How does a small protein grip a surface that is part grease and part charge? Our target, a CheW-like domain-containing protein from Bordetella, offers strands and loops rich in leucine, isoleucine and proline, interspersed with arginines and exposed backbone groups. A partner has to cover the nonpolar patches without stranding the polar atoms beside them.

The target sequence is: MASPGPRARTSGTRTRRLFLRFDIGTERYALAASDIVRILPLMPLKRLPAAPAWVAGILLYGGEPVPVVDLSALATAQAAAVQASTRLAVVAYRPTPGAAGRHLGLLLEHATETVHYDTEEFQSYGLDNRDAPYLGPVLADARGMVQCVRIADLLPASVRERLFQDAEQAGAAP

We start from a 70-residue minibinder with two interface helices joined by a long loop: SADENDPDLDEAERRLLRSLRRIEDGMKAGDDPLVTIAFDYRNAPPSARRMIRQLLSLNGLSAEALEAYQ

This is the structural model for those sequences.
């Protein structure tokens, strides 16, 4: 019987990290606290008519407009339910390598609970997820399987370029 | 359960816990769901305030409720 708790990094390096748990339908996902700047309650968003349906709109964060991705719509084409447990996660996001850090919003269902997971227990599976590269490794907890989300791989290049045009123009400035 | 004062947590982990606690505390106190929006509204420049009013209207919320938090 293995006891990974005694091997937890008591010398200051930890493998147990805090995650925000959320759901898409009946499937369970997690987002590392290290990716999260702030959690906000659900609030009105400015819609972007020309954007893909899974772009929920724009959120004002500290007076700055931040694009918001509806992860339920992205993964299943079904918009996130409007409930008290539906939250907005503001995450750190770099549109291109070397660009200044920006913010991206995520609309998440049932996003009210944190859990510690041992990051060494996450396992890659062998399926190619080219159409959903934001889906990361998995682990099993007491309630079933949980899949980590990779923020860096969330947006296709064409959408990234449209949503963060000023980052593109700053890099190409005359 | 995680404690935002736990010395082993890093700042991102504390920030996550603090964010969730603030939302839960507001819900327990019966705060109007517009409280967070009203704070951003008061501090926003005029163009952003107009956009916030449009977003409220699209979601069936009243702009008059925002002014009550002045």
């Amino acid at each position: 019987m293995a006891s990974p708790g005694p091997r937890a990094r008591t010398s200051g390096t930890r493998t147990r990290r805090l995650f925000l748990r959320f759901d898409i339908g009946t499937e369970r996902y997690a987002l590392a606290a290290s990716d999260i700047v702030r959690i906000l309650p659900l609030m009105p968003l400015k819609r972007l008519p020309a954007a893909p349906a899974w772009v929920a709109g724009i959120l004002l964060y500290g007076g700055e407009p931040v694009p918001v991705v509806d992860l339920s719509a992205l993964a299943t084409a079904q918009a996130a339910a409007v409930q008290a447990s539906t939250r907005l996660a503001v995450v750190a996001y770099r549109p291109t390598p070397g660009a200044a850090g920006r913010h991206l919003g995520l609309l998440l269902e049932h996003a009210t609970e944190t859990v510690h997971y041992d990051t060494e227990e996450f396992q890659s599976y062998g399926l190619d997820n080219r159409d959903a590269p934001y889906l990361g490794p998995v682990l099993a907890d007491a309630r079933g399987m949980v899949q980590c989300v990779r923020i860096a791989d969330l947006l296709p290049a064409s959408v990234r370029e449209r949503l963060f045009q000023d980052a593109e123009q700053a890099g190409a400035a005359p | 359960s995680a404690d935002e004062n736990d010395p082993d947590l890093d700042e991102a982990e504390r920030r996550l816990l603090r964010s969730l606690r603030r939302i839960e505390d507001g819900m327990k106190a019966g705060d109007d769901p517009l409280v967070t929006i009203a704070f951003d509204y008061r501090n926003a420049p005029p163009s952003a305030r107009r956009m916030i009013r449009q977003l409220l209207s699209l979601n069936g919320l009243s702009a008059e409720a925002l002014e009550a938090y002045q």

Every structure and every effect on binding here is a computational prediction, not a measurement. Each design is built on the best one so far, which we call the template.

## Design 1: A2P, A48V and Q54R

Binder Ala2, near the N-terminus, grazes target Leu18, Thr114 and His116. In the second helix, Ala48 grazes target Leu60, while Gln54 has no lasting contact. Introduced together, A2P, A48V and Q54R produce a predicted gain in binding, and this becomes the template.

The binder settles into a shifted pose, with Pro2 against target Leu18 and His116. Neither Val48 nor Arg54 holds a steady contact in this model, and we cannot credit any single substitution.

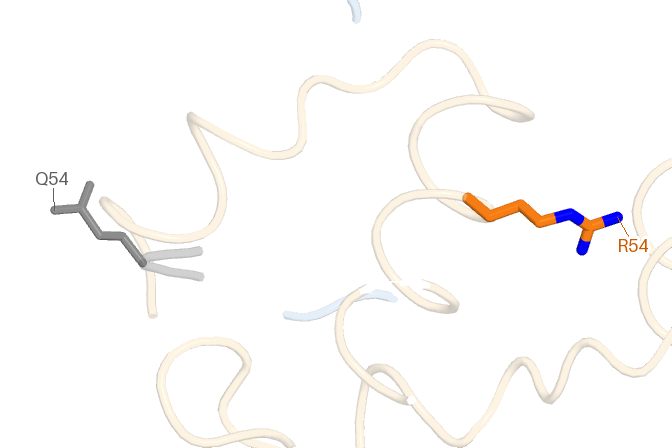
Q54R, with the old binder laid onto the new pose and no target residue near enough to draw; close-ups show old side chains in gray, new ones in orange and target residues in blue. Throughout, dashed lines are the polar contacts of just the one model drawn; some don't hold up in repeat predictions, and the text doesn't count them.

## Design 2: R15I

Arg15, in the binder's first helix, hydrogen-bonds to the backbone of target Ile36 and Val37. With R15I, the binder is predicted to bind far more weakly than the template.

Isoleucine only brushes target Val37 and Arg38, the pose moves, and binder Ser19 loses its hydrogen bond to target Ile39. Lost bonds need not be the whole story: a side chain branched so near the backbone may fit this helical position poorly.

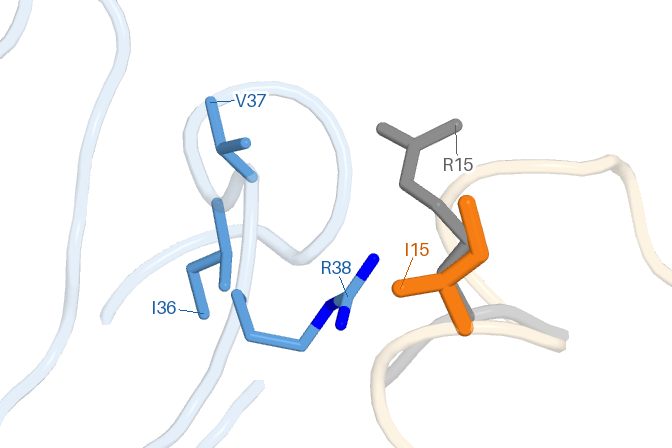
R15I beside target Ile36, Val37 and Arg38.

## Design 3: N59S

Asn59, toward the end of the binder's second helix, has no steady partner in the template. If the binder is given N59S, it is predicted to bind better, so we carry the serine forward.

Ser59 hydrogen-bonds to the backbone of target Ala50, perhaps because a short side chain places its hydroxyl at the right distance. In the binder's loop, Asp32 and Thr36 gain packing on target Leu40 and Leu60, respectively, while Ile37 loses target Pro44.

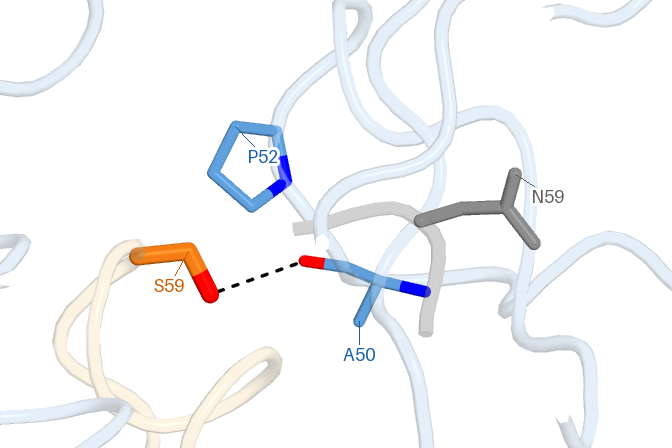
N59S near target Ala50 and Pro52, with the old binder laid onto the new pose.

## Design 4: L56Q

One turn back, binder Leu56 rests on target Ala50 and Ala51. After L56Q, predicted binding remains comparable, and we keep the leucine.

Glutamine hydrogen-bonds to the backbone of target Pro49. This loop offers both small nonpolar side chains and backbone partners, so one interaction plausibly pays for the other.

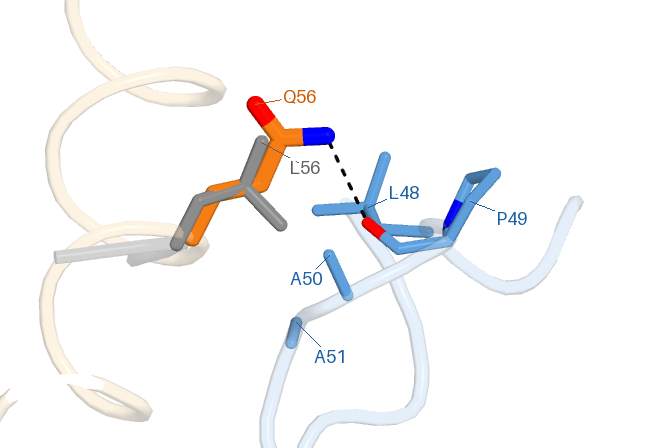
L56Q beside target Leu48, Pro49, Ala50 and Ala51.

## Design 5: L34I

Leu34, in the binder's long loop, packs against target Tyr61 and shares a backbone hydrogen bond with target Gly62. L34I is expected to leave the complex about as strong as before, so the template stands.

Isoleucine keeps both interactions and adds packing on target Arg38 and Gly62. The backbone bond, which either isomer can supply, may matter more than where the side chain branches.

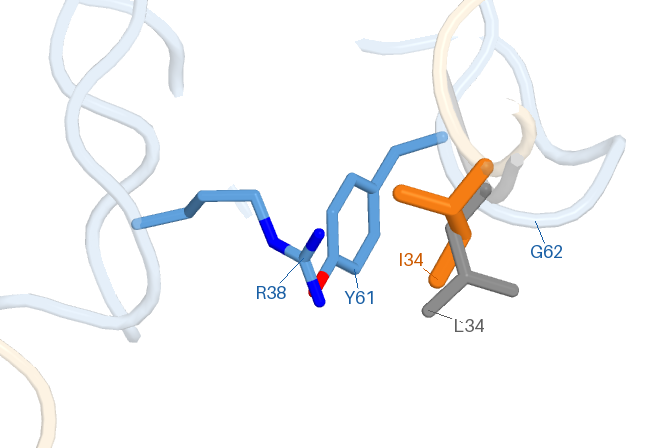
L34I with target Arg38, Tyr61 and Gly62.

## Design 6: L16F

From the first helix, binder Leu16 reaches into a largely hydrophobic patch: target Leu18, Leu20, Ala33, Ile36, Ile39 and Thr114. Introduced into the template, L16F produces no net change in predicted binding and is set aside.

The ring retains all those partners but Thr114. Neighbours adjust, with binder Glu13 gaining a salt bridge to target Arg17 and binder Leu17 losing target Thr114. The patch seems to accommodate extra bulk without rewarding it.

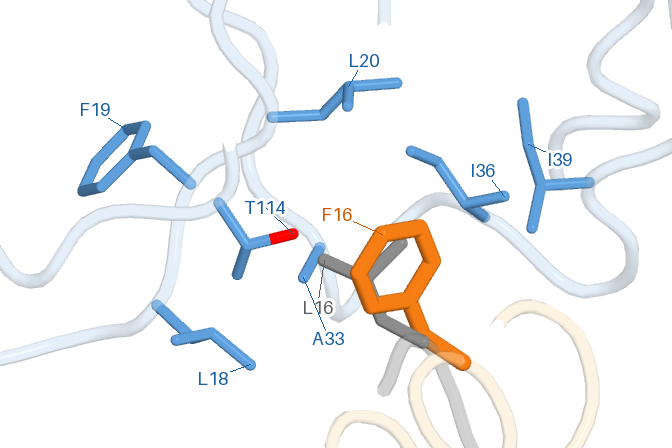
L16F among target Leu18, Phe19, Leu20, Ala33, Ile36, Ile39 and Thr114.

## Design 7: R15F

We return to binder Arg15 and its hydrogen bonds to the backbone of target Ile36 and Val37. With R15F, the binder is predicted to bind about as strongly as the template, which keeps its arginine.

Phenylalanine lies against target Arg38. Like isoleucine, it gives up those bonds and the one from binder Ser19, so their loss alone cannot explain the R15I result. Packing by the ring may compensate, although the two substitutions are made on different templates.

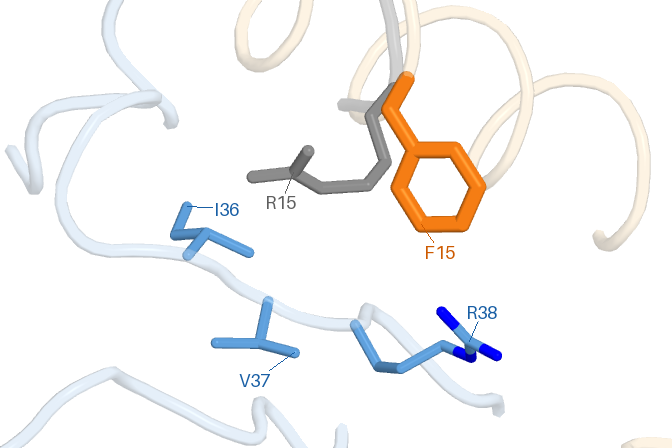
R15F beside target Ile36, Val37 and Arg38.

## Design 8: K28R, V35R and R54Y

In the binder's loop, Lys28 skims target Pro41, and Val35 packs on target Leu40 and Tyr61. Binder Arg54 by now lies against target Arg162 and Leu163, hydrogen-bonding to the latter's backbone. Given K28R, V35R and R54Y, the binder is expected to bind far worse, and we discard all three.

No reliable pose emerges, so we have no new contacts to read. Putting a charge on Val35's nonpolar seat could be costly, as could removing Arg54, but this design cannot separate the causes.

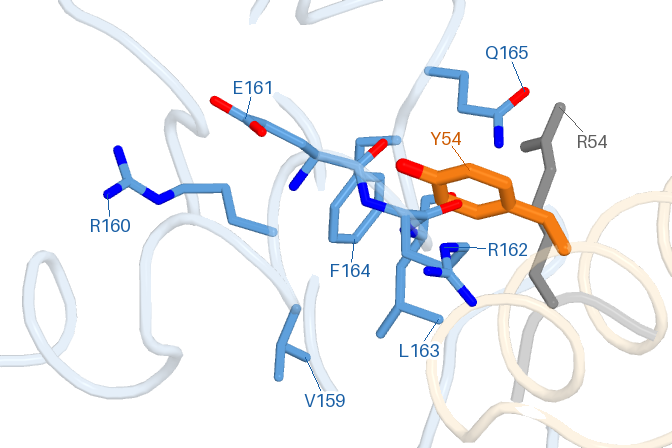
R54Y, laid onto the template's pose, near target residues Val159 through Gln165.

## Design 9: S59T

Binder Ser59 hydrogen-bonds to the backbone of target Ala50. Predicted binding after S59T stays comparable, and serine remains.

Threonine preserves the bond and adds packing on target Ala51 and Pro52. That suggests the useful feature is the short-reach hydroxyl the two residues share.

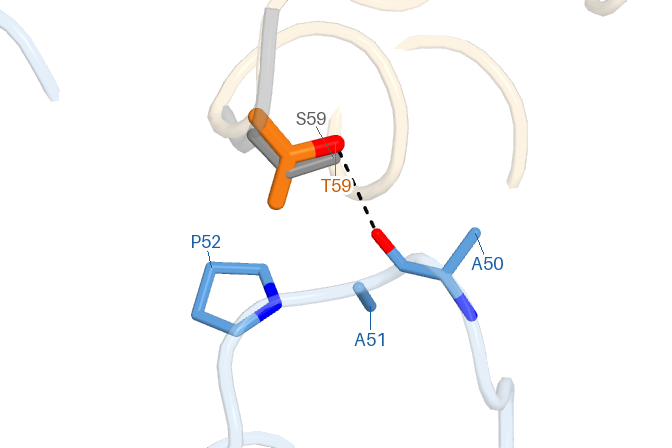
S59T with target Ala50, Ala51 and Pro52.

## Design 10: D32Q, S47L and L58I

Binder Asp32 forms a salt bridge with target Arg38 and touches target Leu40. In the second helix, Ser47 sits on target Pro65, while Leu58 nestles among target Pro52, Trp54, Val159 and Arg162. Together, D32Q, S47L and L58I are expected to weaken the complex, so none is kept.

Gln32 trades the salt bridge for a hydrogen bond and packing, Leu47 stays on Pro65, and Ile58 exchanges Arg162 for target Leu163. New packing appears elsewhere too. The lost charge pair or isoleucine's poorer fit in a helix might outweigh it, but neither is tested alone.

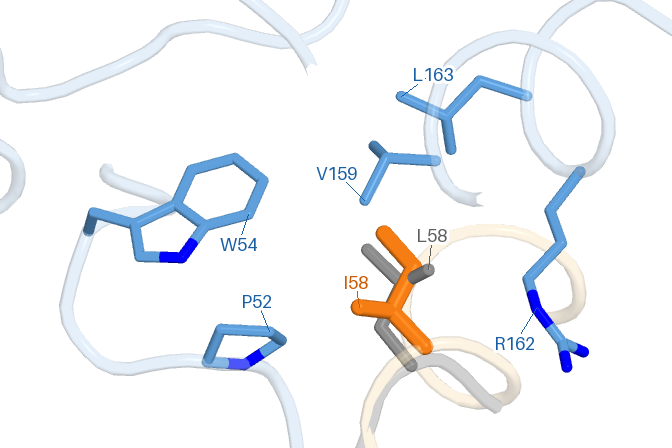
L58I among target Pro52, Trp54, Val159, Arg162 and Leu163.

## Design 11: S47N

Now binder Ser47, resting on target Pro65, changes by itself. S47N produces no net change in computed binding, and the template stays.

Asparagine keeps Pro65 and hydrogen-bonds to the backbone of target Gly63. Binder Met51 also gains Pro65, while binder Val48 loses target Ile58. The new bond may merely replace one to water.

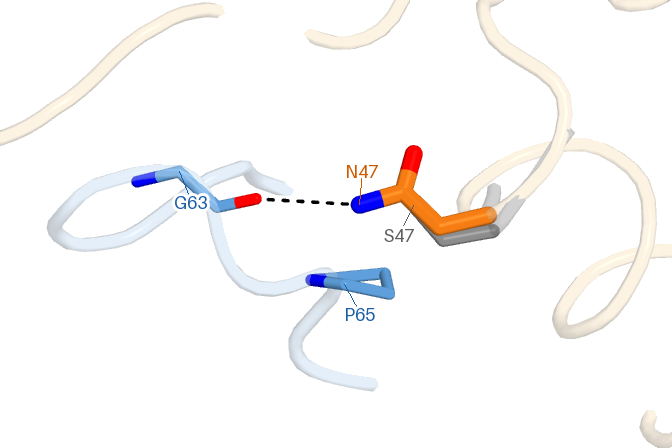
S47N beside target Gly63 and Pro65.

## Design 12: P2K

Binder Pro2 leans on target Leu18 and His116. With P2K, the binder is predicted to bind about as well as the template, and we retain proline.

Lysine finds no stable partner. The terminal packing therefore seems dispensable, which cautions against crediting it with the gain in the first design.

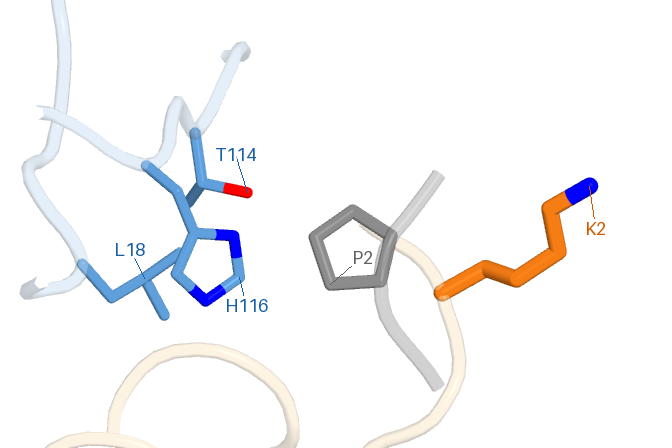
P2K near target Leu18, Thr114 and His116.

## Design 13: S19A, L20R and L55E

Binder Ser19 packs on target Ile39 and hydrogen-bonds to its backbone, while binder Leu20 touches target Leu20 and Ile39. In the second helix, Leu55 is surrounded by target Leu48, Val55, Ile58, Pro67 and Leu163. With S19A, L20R and L55E, the binder is predicted to bind far worse, and the template is unchanged.

The complex has no dependable pose. Two leucines on nonpolar surfaces become charged, and burying charge is expensive. That is a plausible cause, though we cannot apportion it among three substitutions.

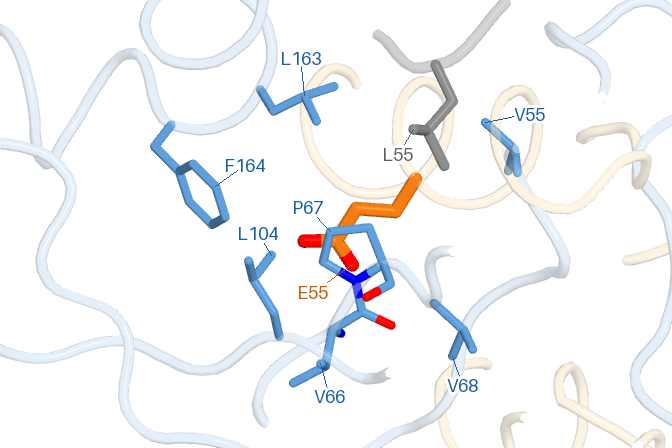
L55E, laid onto the template's pose, near target Val55, Val66, Pro67, Val68, Leu104, Leu163 and Phe164.

## Design 14: M51L

Met51, in the binder's second helix, packs against target Ile58 and Pro67. Modelled binding after M51L remains comparable, so methionine stays.

Leucine holds both contacts and adds target Pro65 and Val66. Either hydrophobic side chain apparently covers this surface well enough.

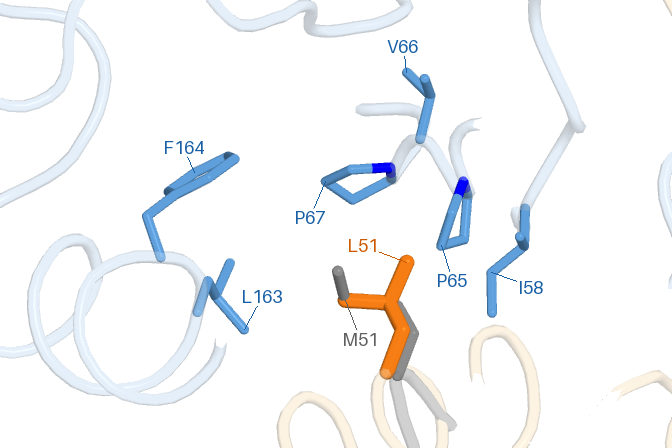
M51L with target Ile58, Pro65, Val66, Pro67, Leu163 and Phe164.

## Design 15: A38I

Ala38, in the binder's long loop, makes no persistent contact with the target. A38I is expected to strengthen the complex, and it enters the template.

Isoleucine reaches target Ile58, Leu59 and Leu60, presumably covering hydrophobic strand surface that alanine is too short to use. Binder Met27 and Phe39 also gain packing, on target Pro41 and Pro44 respectively, suggesting a better-seated loop.

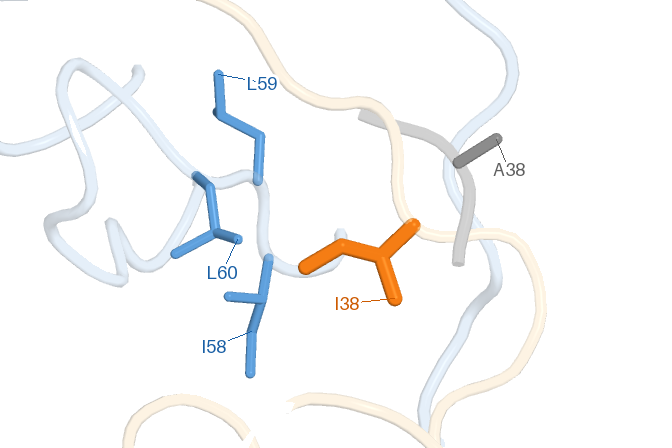
A38I beside target Ile58, Leu59 and Leu60.

## Design 16: S47A

We revisit binder Ser47 on target Pro65. Introduced into the template, S47A leaves predicted binding essentially unchanged and is not adopted.

Alanine still packs on Pro65. With serine, asparagine and alanine all tolerated, the hydroxyl appears unnecessary here.

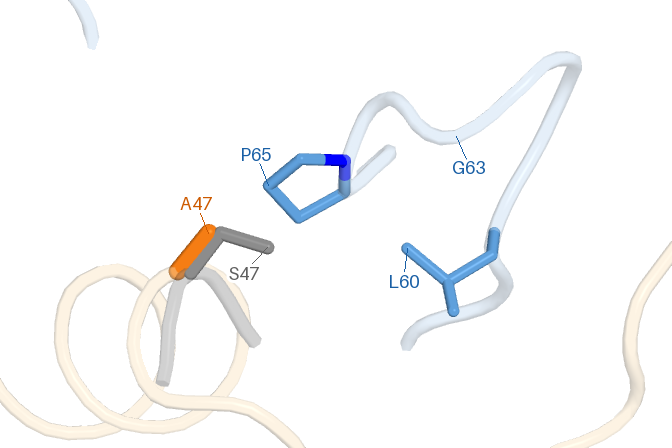
S47A near target Leu60, Gly63 and Pro65.

## What this target wants

The best design is design 15, carrying A2P, A38I, A48V, Q54R and N59S. It has a confidently modelled interface and is predicted to bind far better than our starting binder.

Its sequence is: SPDENDPDLDEAERRLLRSLRRIEDGMKAGDDPLVTIIFDYRNAPPSVRRMIRRLLSLSGLSAEALEAYQ

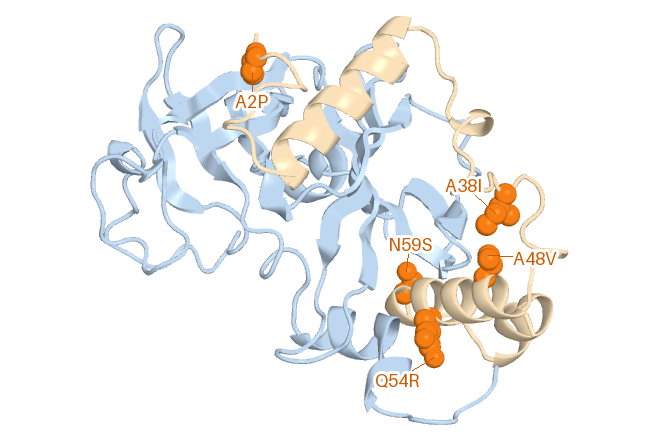
The final complex, with the target in pale blue, the binder in pale orange and side chains that differ from the start as orange spheres.

The predictions favor hydrophobic side chains in all three parts of the binder. In the first helix, Leu16, Leu20 and Ile23 cover the patch around target Ile39. In the loop, Val35 sits on target Leu40 and Tyr61, and Ile38 on target Ile58 through Leu60. In the second helix, Met51 and Leu55 cover target Ile58 and Pro67, while Leu58 meets target Trp54 and Val159. Of these positions, only 38 shows a predicted gain from a single substitution.

Among polar contacts, the predictions favor a small hydroxyl at binder position 59, facing the backbone of target Ala50. The final model also pairs the backbone of binder Leu34 and Thr36 with target Gly62 and Leu60. Its salt bridges include binder Asp32 with target Arg38, and binder Arg50 and Arg54 with target Asp166. Binder positions 2, 47 and 56 tolerate the single substitutions tried.

At binder position 15, the predictions favor arginine or phenylalanine over isoleucine. They also argue against charges at the nonpolar positions 20, 35 and 55, and against losing Asp32's charge, though that evidence comes only from combined substitutions. Extra contacts where the binder already touches the target tend to change little; the clearest predicted gains come from giving an idle position a side chain that suits the surface opposite.